The target was the protein component of Helicobacter ribonuclease P, the enzyme that trims the 5′ ends of precursor tRNAs.

Target sequence: MNTLKNKAEFDFVYKNGRRHYGEFFNLYVLNFSHPSLQKREFSYKEKKILSSFCNAREKFFLGLSVSKKIGNSPERNKIKRRFRAFCRQYHHLFPETIIIFMAKDGVSAMQYAQMEKEILGFLPKVAGKKSA

The site lay mainly along two target helices, one bearing Gln89, Tyr90, His92 and Leu93, the other running from about Glu116 to Ala127. It was largely nonpolar, with charged side chains around it.

The starting binder, 77 residues long, faced this site with its third and fourth helices: MEEKILRILRELVENPEKKEELARRLRRLADRDFVAFARVASYFARRPARRPSDRLVRSALERVYAGYGLKFEIYNN

Structure prediction before any mutation:
Amino acid sequence: MNTLKNKAEFDFVYKNGRRHYGEFFNLYVLNFSHPSLQKREFSYKEKKILSSFCNAREKFFLGLSVSKKIGNSPERNKIKRRFRAFCRQYHHLFPETIIIFMAKDGVSAMQYAQMEKEILGFLPKVAGKKSA
Amino acid sequence: MEEKILRILRELVENPEKKEELARRLRRLADRDFVAFARVASYFARRPARRPSDRLVRSALERVYAGYGLKFEIYNN
Repeated sequence: MNTLKNKAEFDFVYKNGRRHYGEFFNLYVLNFSHPSLQKREFSYKEKKILSSFCNAREKFFLGLSVSKKIGNSPERNKIKRRFRAFCRQYHHLFPETIIIFMAKDGVSAMQYAQMEKEILGFLPKVAGKKSA
Repeated sequence: MEEKILRILRELVENPEKKEELARRLRRLADRDFVAFARVASYFARRPARRPSDRLVRSALERVYAGYGLKFEIYNN
């Protein structure tokens, strides 16, 4: 699994992906081979970012946004491990996809099963109607 | 719900000619509980498809998944 590393990659996904706003986390999901992206005009920098996703050997990327406000280092690492575990289990259902998990206040109380159900339930909406 | 989906997949292995009918039954279950469908689909997507029956099962799951406009990664090795 590949991990997003810089702000420009995160911003690309925030701008172009599908968004889910949950109680304890936000989710941003971009299928970078989706036909709707072919209709968009991208800057040189944006084209370079998209090309790097398309040329990767493994075409699944995860992003984690867990601010220091969420908790101490062990608490933040537990949240990150939980999301990485979800990605290891389910990434075959998301080929050519970037998923960003953005933790919100109170996320430490969330059960893995709740997170799992919420993310999997969002999948049909990723492929559904979206304005270009 | 996962158990109902698994029973349909067993029936598919035993009756390959019913693939179209059984795929429609799978879609109806997925419409009621997509999360349960995704859990089962993930289980088969993570495994090598070495036997013809494995490929048949994955083909049926992929058809249902594609009905939602979603793509299913095929693991062959």

Every structure and effect on binding described here was computed, not measured. Each trial edited the binder and was compared with the baseline, the best design up to that point.

## Trial 1: positions 65, 72 and 75

With tyrosine 65 to leucine, phenylalanine 72 to tyrosine and tyrosine 75 to glutamine, predicted binding rose. In the fourth helix, Leu65 and Tyr72 still lay against the target's Leu93, although position 65 lost its hydrogen bond to that residue's backbone. Loop position 75 gave up a marginal touch on the target's His92. The third helix gained packing on the target's Tyr90, Glu116 and Leu120, while contacts with Leu123 lapsed. A better seating may explain the gain, and all three edits entered the baseline.

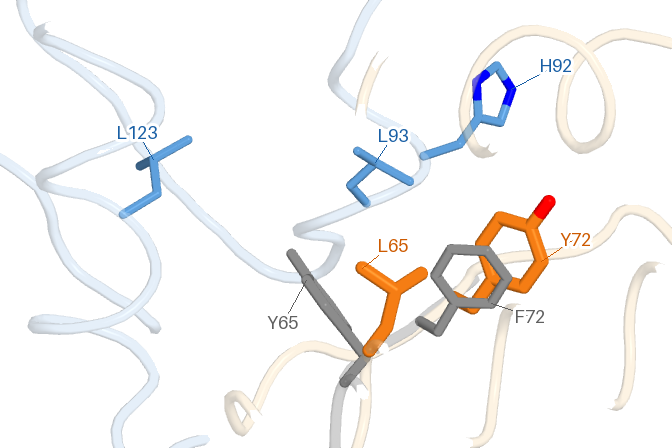
Phenylalanine 72 to tyrosine and tyrosine 65 to leucine, with old side chains gray, new ones orange, and the target's His92, Leu93 and Leu123 blue. The close-ups each come from a single predicted structure, whose polar contacts are dashed; the text goes by what most predictions agree on, which may be fewer bonds.

## Trial 2: positions 41, 66 and 73

After alanine 41 to phenylalanine, alanine 66 to isoleucine and glutamate 73 to aspartate, the modelled binder held on more loosely than the baseline. Phe41 reached the target's His92 and Leu93, but Ile66 found no steady partner. Asp73 lost the glutamate's backbone hydrogen bond to His92 and its packing on His92 and Pro95. The pose shifted and the binder's Tyr72 left Leu93, so the added ring apparently did not repay the losses.

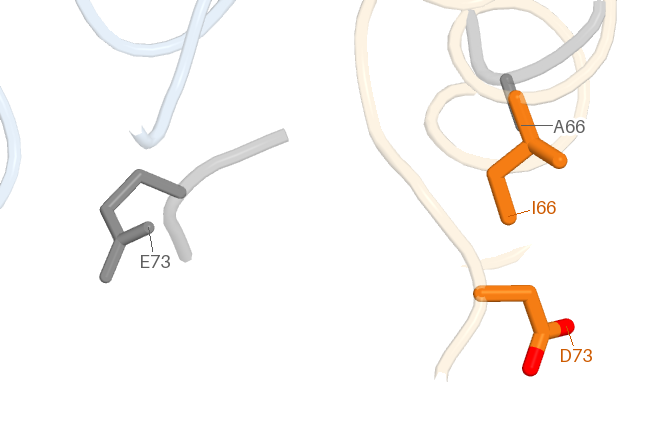
Glutamate 73 to aspartate and alanine 66 to isoleucine, with the old binder laid onto the new pose and no target residue close enough to draw.

## Trial 3: positions 35, 38 and 68

For valine 35 to glutamate, alanine 38 to leucine and tyrosine 68 to phenylalanine, the computed verdict was greatly reduced binding. No reliable pose emerged. Val35 and Ala38, in the third helix, had both rested on the target's Leu120, whereas Tyr68 had only grazed Pro124 and Gly128. A charge and extra bulk against that leucine plausibly spoiled a close nonpolar fit.

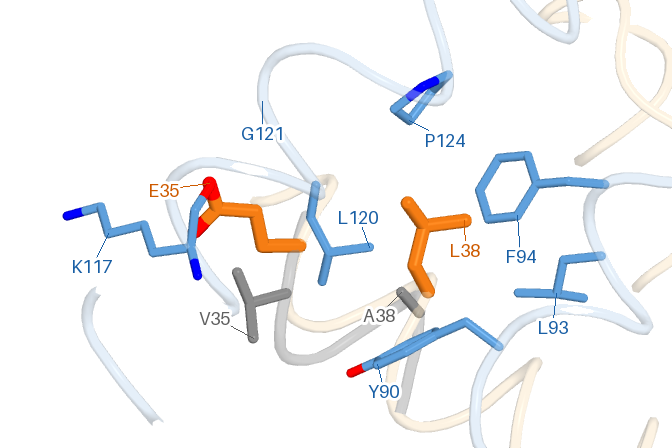
Valine 35 to glutamate and alanine 38 to leucine, near the target's Tyr90, Lys117 and Leu120.

## Trial 4: positions 39 and 70

Arginine 39 to histidine and leucine 70 to tyrosine had an unfavorable predicted effect on binding. His39 hydrogen-bonded to the target's Tyr90 and Glu116, but the arginine's salt bridge to Glu116 was gone. Tyr70 traded the target's Pro124 for Phe94, Leu123 and Ala127, and hydrogen-bonded to the Leu123 backbone. These additions may have been worth less than the charge pair, since histidine is shorter and usually neutral.

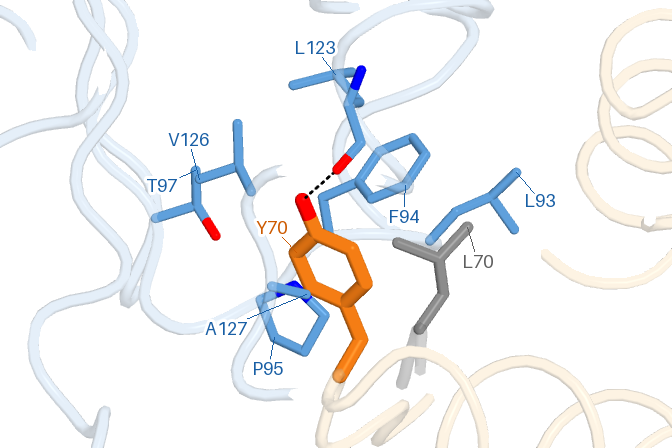
Leucine 70 to tyrosine, near the target's Phe94, Leu123 and Ala127.

## Trial 5: positions 12, 62 and 73

Upon leucine 12 to valine, glutamate 62 to lysine and glutamate 73 to phenylalanine, the complex was predicted to form about as readily. Positions 12 and 62 had no steady target contact before or after. Phe73 kept the glutamate's packing on the target's His92 and Pro95, and its backbone hydrogen bond to His92, which needs no particular side-chain group. The baseline stayed as it was.

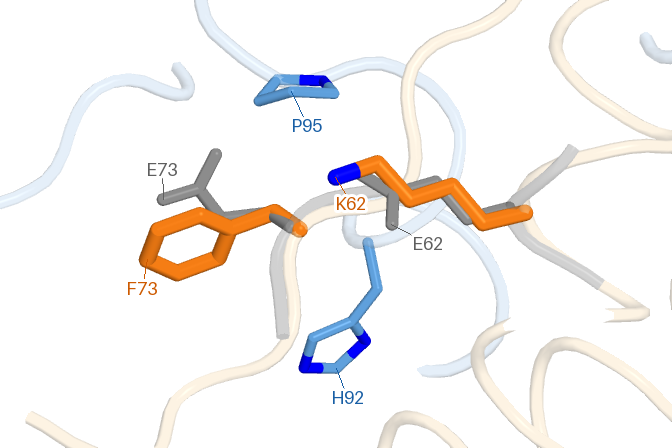
Glutamate 73 to phenylalanine and glutamate 62 to lysine, with the target's His92 and Pro95.

## Trial 6: positions 35, 39 and 46

Against the baseline, valine 35 to isoleucine, arginine 39 to phenylalanine and arginine 46 to glutamine likely lost on predicted binding, and by a wide margin. The binder could not be placed with confidence. Phenylalanine could not replace Arg39's salt bridge to the target's Glu116, and isoleucine may have crowded Val35's place against Lys117 and Leu120. Arg46 had only brushed the target.

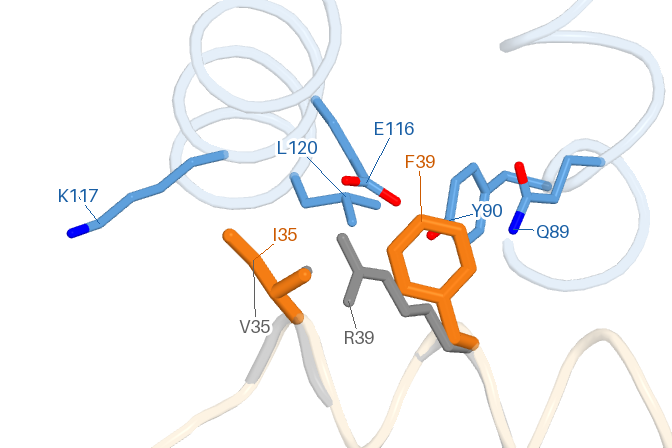
Valine 35 to isoleucine and arginine 39 to phenylalanine, laid onto the earlier pose near the target's Tyr90, Glu116 and Leu120.

## Trial 7: positions 34, 68 and 72

Given phenylalanine 34 to tyrosine, tyrosine 68 to isoleucine and tyrosine 72 to phenylalanine, modelled binding dropped. Tyr34 stayed on the target's Leu120 and Pro124, Phe72 stayed on Leu93, and position 68 remained marginal. The binder's Ala38 did lose the target's Tyr90, but the contacts otherwise explained little.

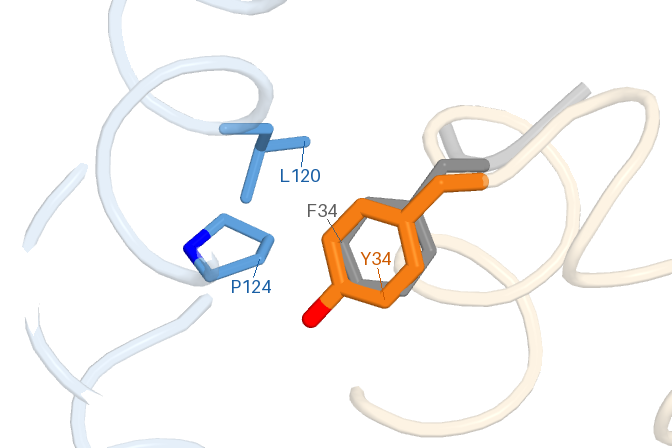
Phenylalanine 34 to tyrosine, beside the target's Leu120 and Pro124.

## Trial 8: positions 69 and 73

After glycine 69 to isoleucine and glutamate 73 to methionine, the binder was expected to grip more tightly than the baseline. Where glycine had hardly reached the target, Ile69 supplied a nonpolar side chain against Pro124 and Ala127. The pose shifted, and position 73 moved its backbone hydrogen bond from the target's His92 to Gly128. The binder's Tyr72 gained Pro124 and Lys125, and its Phe34 gained Phe94.

This new packing apparently outweighed the loss of the salt bridge between the binder's Lys71 and the target's Glu96. Both edits were carried forward.

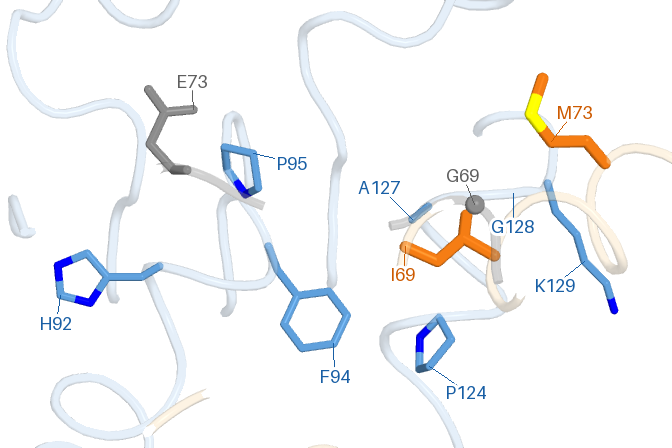
Glycine 69 to isoleucine and glutamate 73 to methionine, near the target's His92, Pro124, Ala127 and Gly128.

## Trial 9: positions 69, 72 and 73

The prediction for isoleucine 69 to lysine, tyrosine 72 to tryptophan and methionine 73 to phenylalanine was much weaker binding. Lys69 left the target's Pro124 and Ala127 for Gly128, and Trp72 abandoned Pro124, Lys125 and Gly128. In the shifted pose, Phe73 returned to the target's His92 and Pro95. Phenylalanine had been tolerated there in trial 5, but these edits together seemed to undo the newer arrangement.

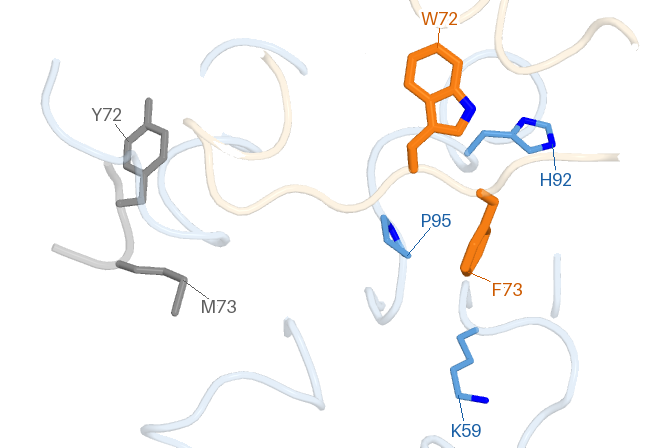
Methionine 73 to phenylalanine and tyrosine 72 to tryptophan, with the old binder laid onto the new pose, alongside the target's Lys59, His92 and Pro95.

## Trial 10: positions 62, 63 and 74

The computed effect of glutamate 62 to lysine, arginine 63 to leucine and isoleucine 74 to threonine was favorable. None of these fourth-helix positions touched the target steadily before or after, and the binder's Met73 even lost its backbone hydrogen bond to the target's Gly128. The contacts did not explain the gain, though an effect on the binder's own fold was possible. All three edits joined the baseline.

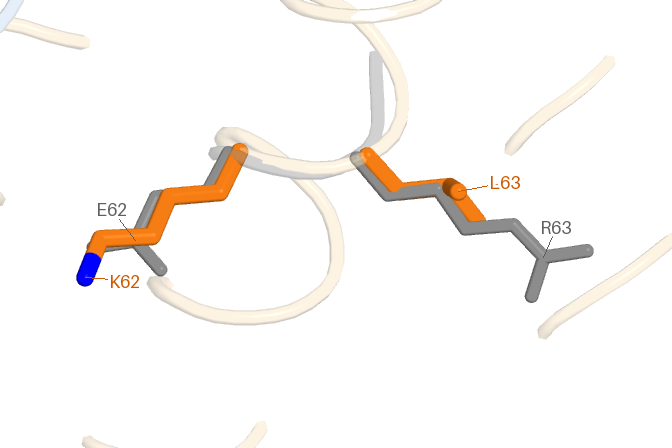
Glutamate 62 to lysine and arginine 63 to leucine, with no target residue close enough to draw.

## Trial 11: positions 34, 39 and 75

With phenylalanine 34 to tyrosine, arginine 39 to glutamate and glutamine 75 to lysine, the modelled complex formed far less readily. No dependable pose was found. Glu39 put a negative charge where arginine had paired with the target's Glu116, suggesting repulsion. Tyr34 added a hydroxyl to a ring that had sat among the target's nonpolar Phe94, Leu120 and Pro124. Gln75 had been peripheral.

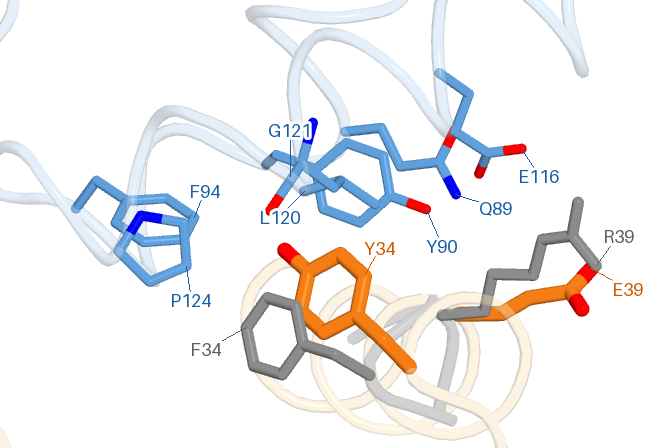
Phenylalanine 34 to tyrosine and arginine 39 to glutamate, laid onto the earlier pose near the target's Phe94, Glu116 and Leu120.

## Trial 12: positions 38, 42 and 72

Alanine 38 to histidine, serine 42 to alanine and tyrosine 72 to phenylalanine likely fell far behind the baseline in predicted binding. The pose was too uncertain to read. Histidine may have been too large for Ala38's space between the target's Tyr90 and Leu120. The other edits removed hydroxyls from Ser42, which had met the target's Gln89 and Tyr90, and from Tyr72, which had covered Pro124, Lys125 and Gly128.

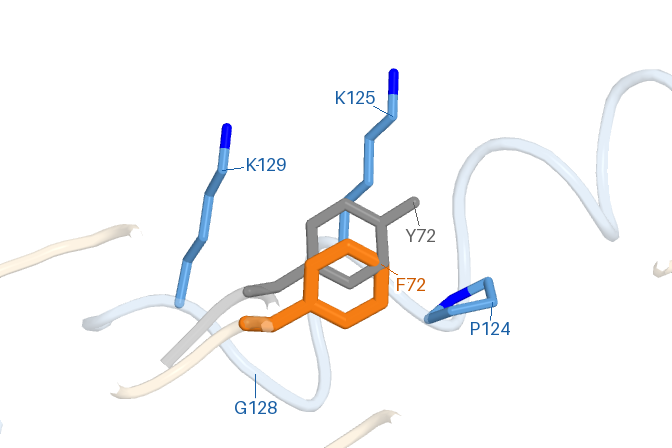
Tyrosine 72 to phenylalanine, laid onto the earlier pose near the target's Pro124, Lys125 and Gly128.

## Trial 13: positions 45, 75 and 77

Given alanine 45 to glycine, glutamine 75 to isoleucine and asparagine 77 to threonine, computed binding fell sharply. All three positions had been marginal. Now the Gly45 backbone hydrogen-bonded to the target's His92, while in the binder's tail Ile75 met the target's Arg18 and Thr77 hydrogen-bonded to Arg19. However, the pose shifted, parting the binder's Phe34 from Phe94 and its Tyr72 from Pro124. Contacts at the rim seemed a poor exchange for central packing.

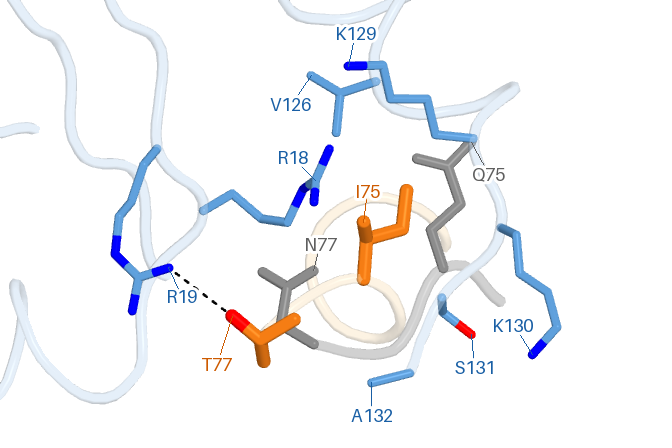
Glutamine 75 to isoleucine and asparagine 77 to threonine, with the old binder laid onto the new pose, near the target's Arg18, Arg19 and Lys129.

## Trial 14: positions 39, 69 and 75

After arginine 39 to glutamate, isoleucine 69 to methionine and glutamine 75 to tyrosine, the predicted hold was far looser than the baseline's. There was no trustworthy pose. As in trial 11, charge reversal opposite the target's Glu116 was a likely cause, so this said little about whether methionine could replace Ile69 on the target's Pro124 and Ala127, or about the outlying Tyr75.

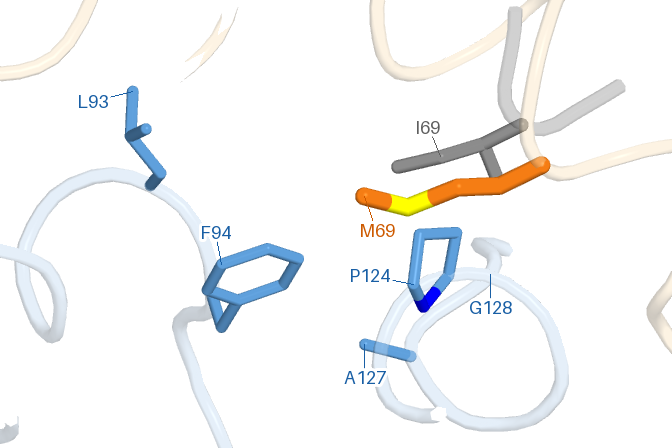
Isoleucine 69 to methionine, near the target's Phe94, Pro124 and Ala127.

## Trial 15: positions 34 and 38

For phenylalanine 34 to tyrosine and alanine 38 to serine, the modelled verdict was severely reduced binding. Both residues still touched the target's Leu120, but Tyr34 lost Phe94 and Ser38 lost Tyr90. Each edit added only a hydroxyl. Burying such groups without hydrogen-bond partners is costly, which may explain the size of the drop, though the two effects could not be separated.

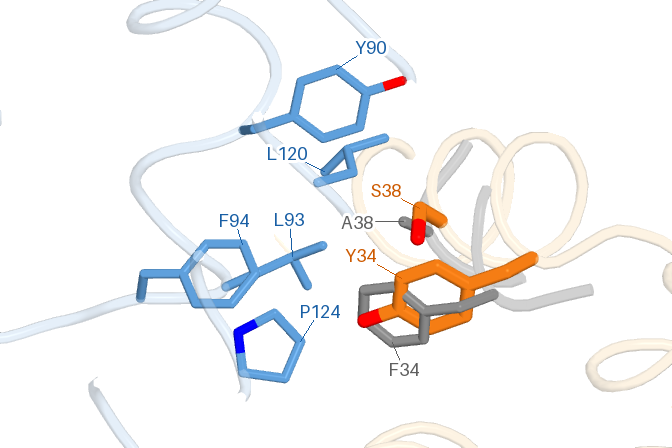
Phenylalanine 34 to tyrosine and alanine 38 to serine, near the target's Tyr90, Phe94 and Leu120.

## Trial 16: positions 2, 38 and 69

Glutamate 2 to leucine, alanine 38 to serine and isoleucine 69 to serine were predicted to be strongly unfavorable for binding. Position 2, in the first helix, made no steady target contact either way. Ser38 again lost the target's Tyr90, and Ser69 exchanged packing on Pro124 and Ala127 for a hydrogen bond to the Ala127 backbone. That bond apparently could not make up for the lost nonpolar contact.

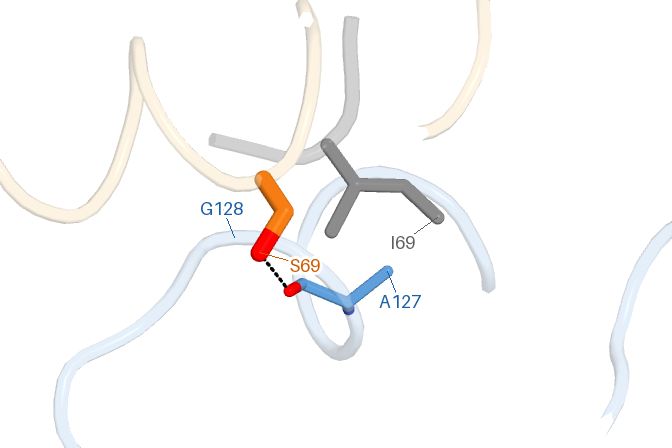
Isoleucine 69 to serine, with the old binder laid onto the new pose, beside the target's Ala127 and Gly128.

## Trial 17: positions 65 and 69

Upon leucine 65 to alanine and isoleucine 69 to glycine, the complex was expected to form much less readily. Ala65 no longer reached the target's Leu93, and Gly69 only skimmed Ala127. The pose shifted, restoring the salt bridge from the binder's Lys71 to the target's Glu96 but pulling the binder's Phe34 off Phe94 and its Tyr72 off Pro124. The two larger side chains had probably helped seat the fourth helix.

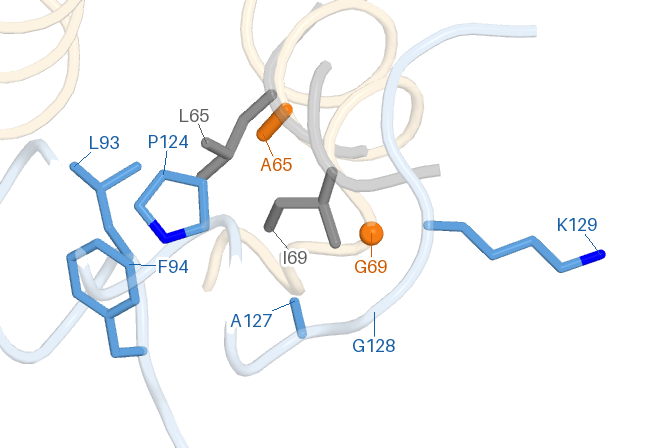
Isoleucine 69 to glycine and leucine 65 to alanine, near the target's Leu93, Pro124 and Ala127.

## What the target wanted

The best design came from trial 10 and also carried the edits of trials 1 and 8. Its modelled interface was confident, and its predicted binding was far better than at the start.

Final sequence: MEEKILRILRELVENPEKKEELARRLRRLADRDFVAFARVASYFARRPARRPSDRLVRSALKLVLAGYILKYMTQNN

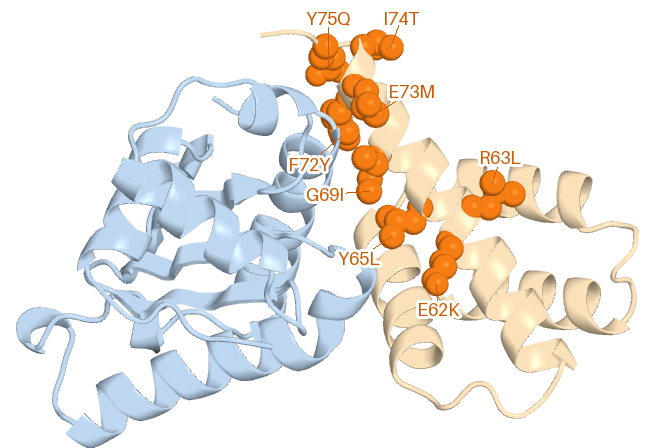
The whole final complex, with the target pale blue, the binder pale orange and side chains that differ from the start as orange spheres.

Edits always came in groups, so single-position preferences remained inferences. On the binder's third helix, the predictions favored a close nonpolar fit around the target's Leu120: phenylalanine at 34, valine at 35 and alanine at 38. Beside these, they favored a long, positive arginine at 39 to pair with the target's Glu116, with Ser42 resting on the target's Gln89 and Tyr90.

On the fourth helix, they favored leucine at 65 against the target's Leu93, nonpolar isoleucine at 69 against Pro124 and Ala127, and tyrosine at 72 across Pro124, Lys125 and Gly128. Methionine suited position 73 in that pose.

The predictions argued against hydroxyls at 34 or 38, extra bulk at 35 or 38, loss of the positive charge at 39, and small or polar residues at 69. They also disfavored new contacts at the rim that came at the expense of central nonpolar packing.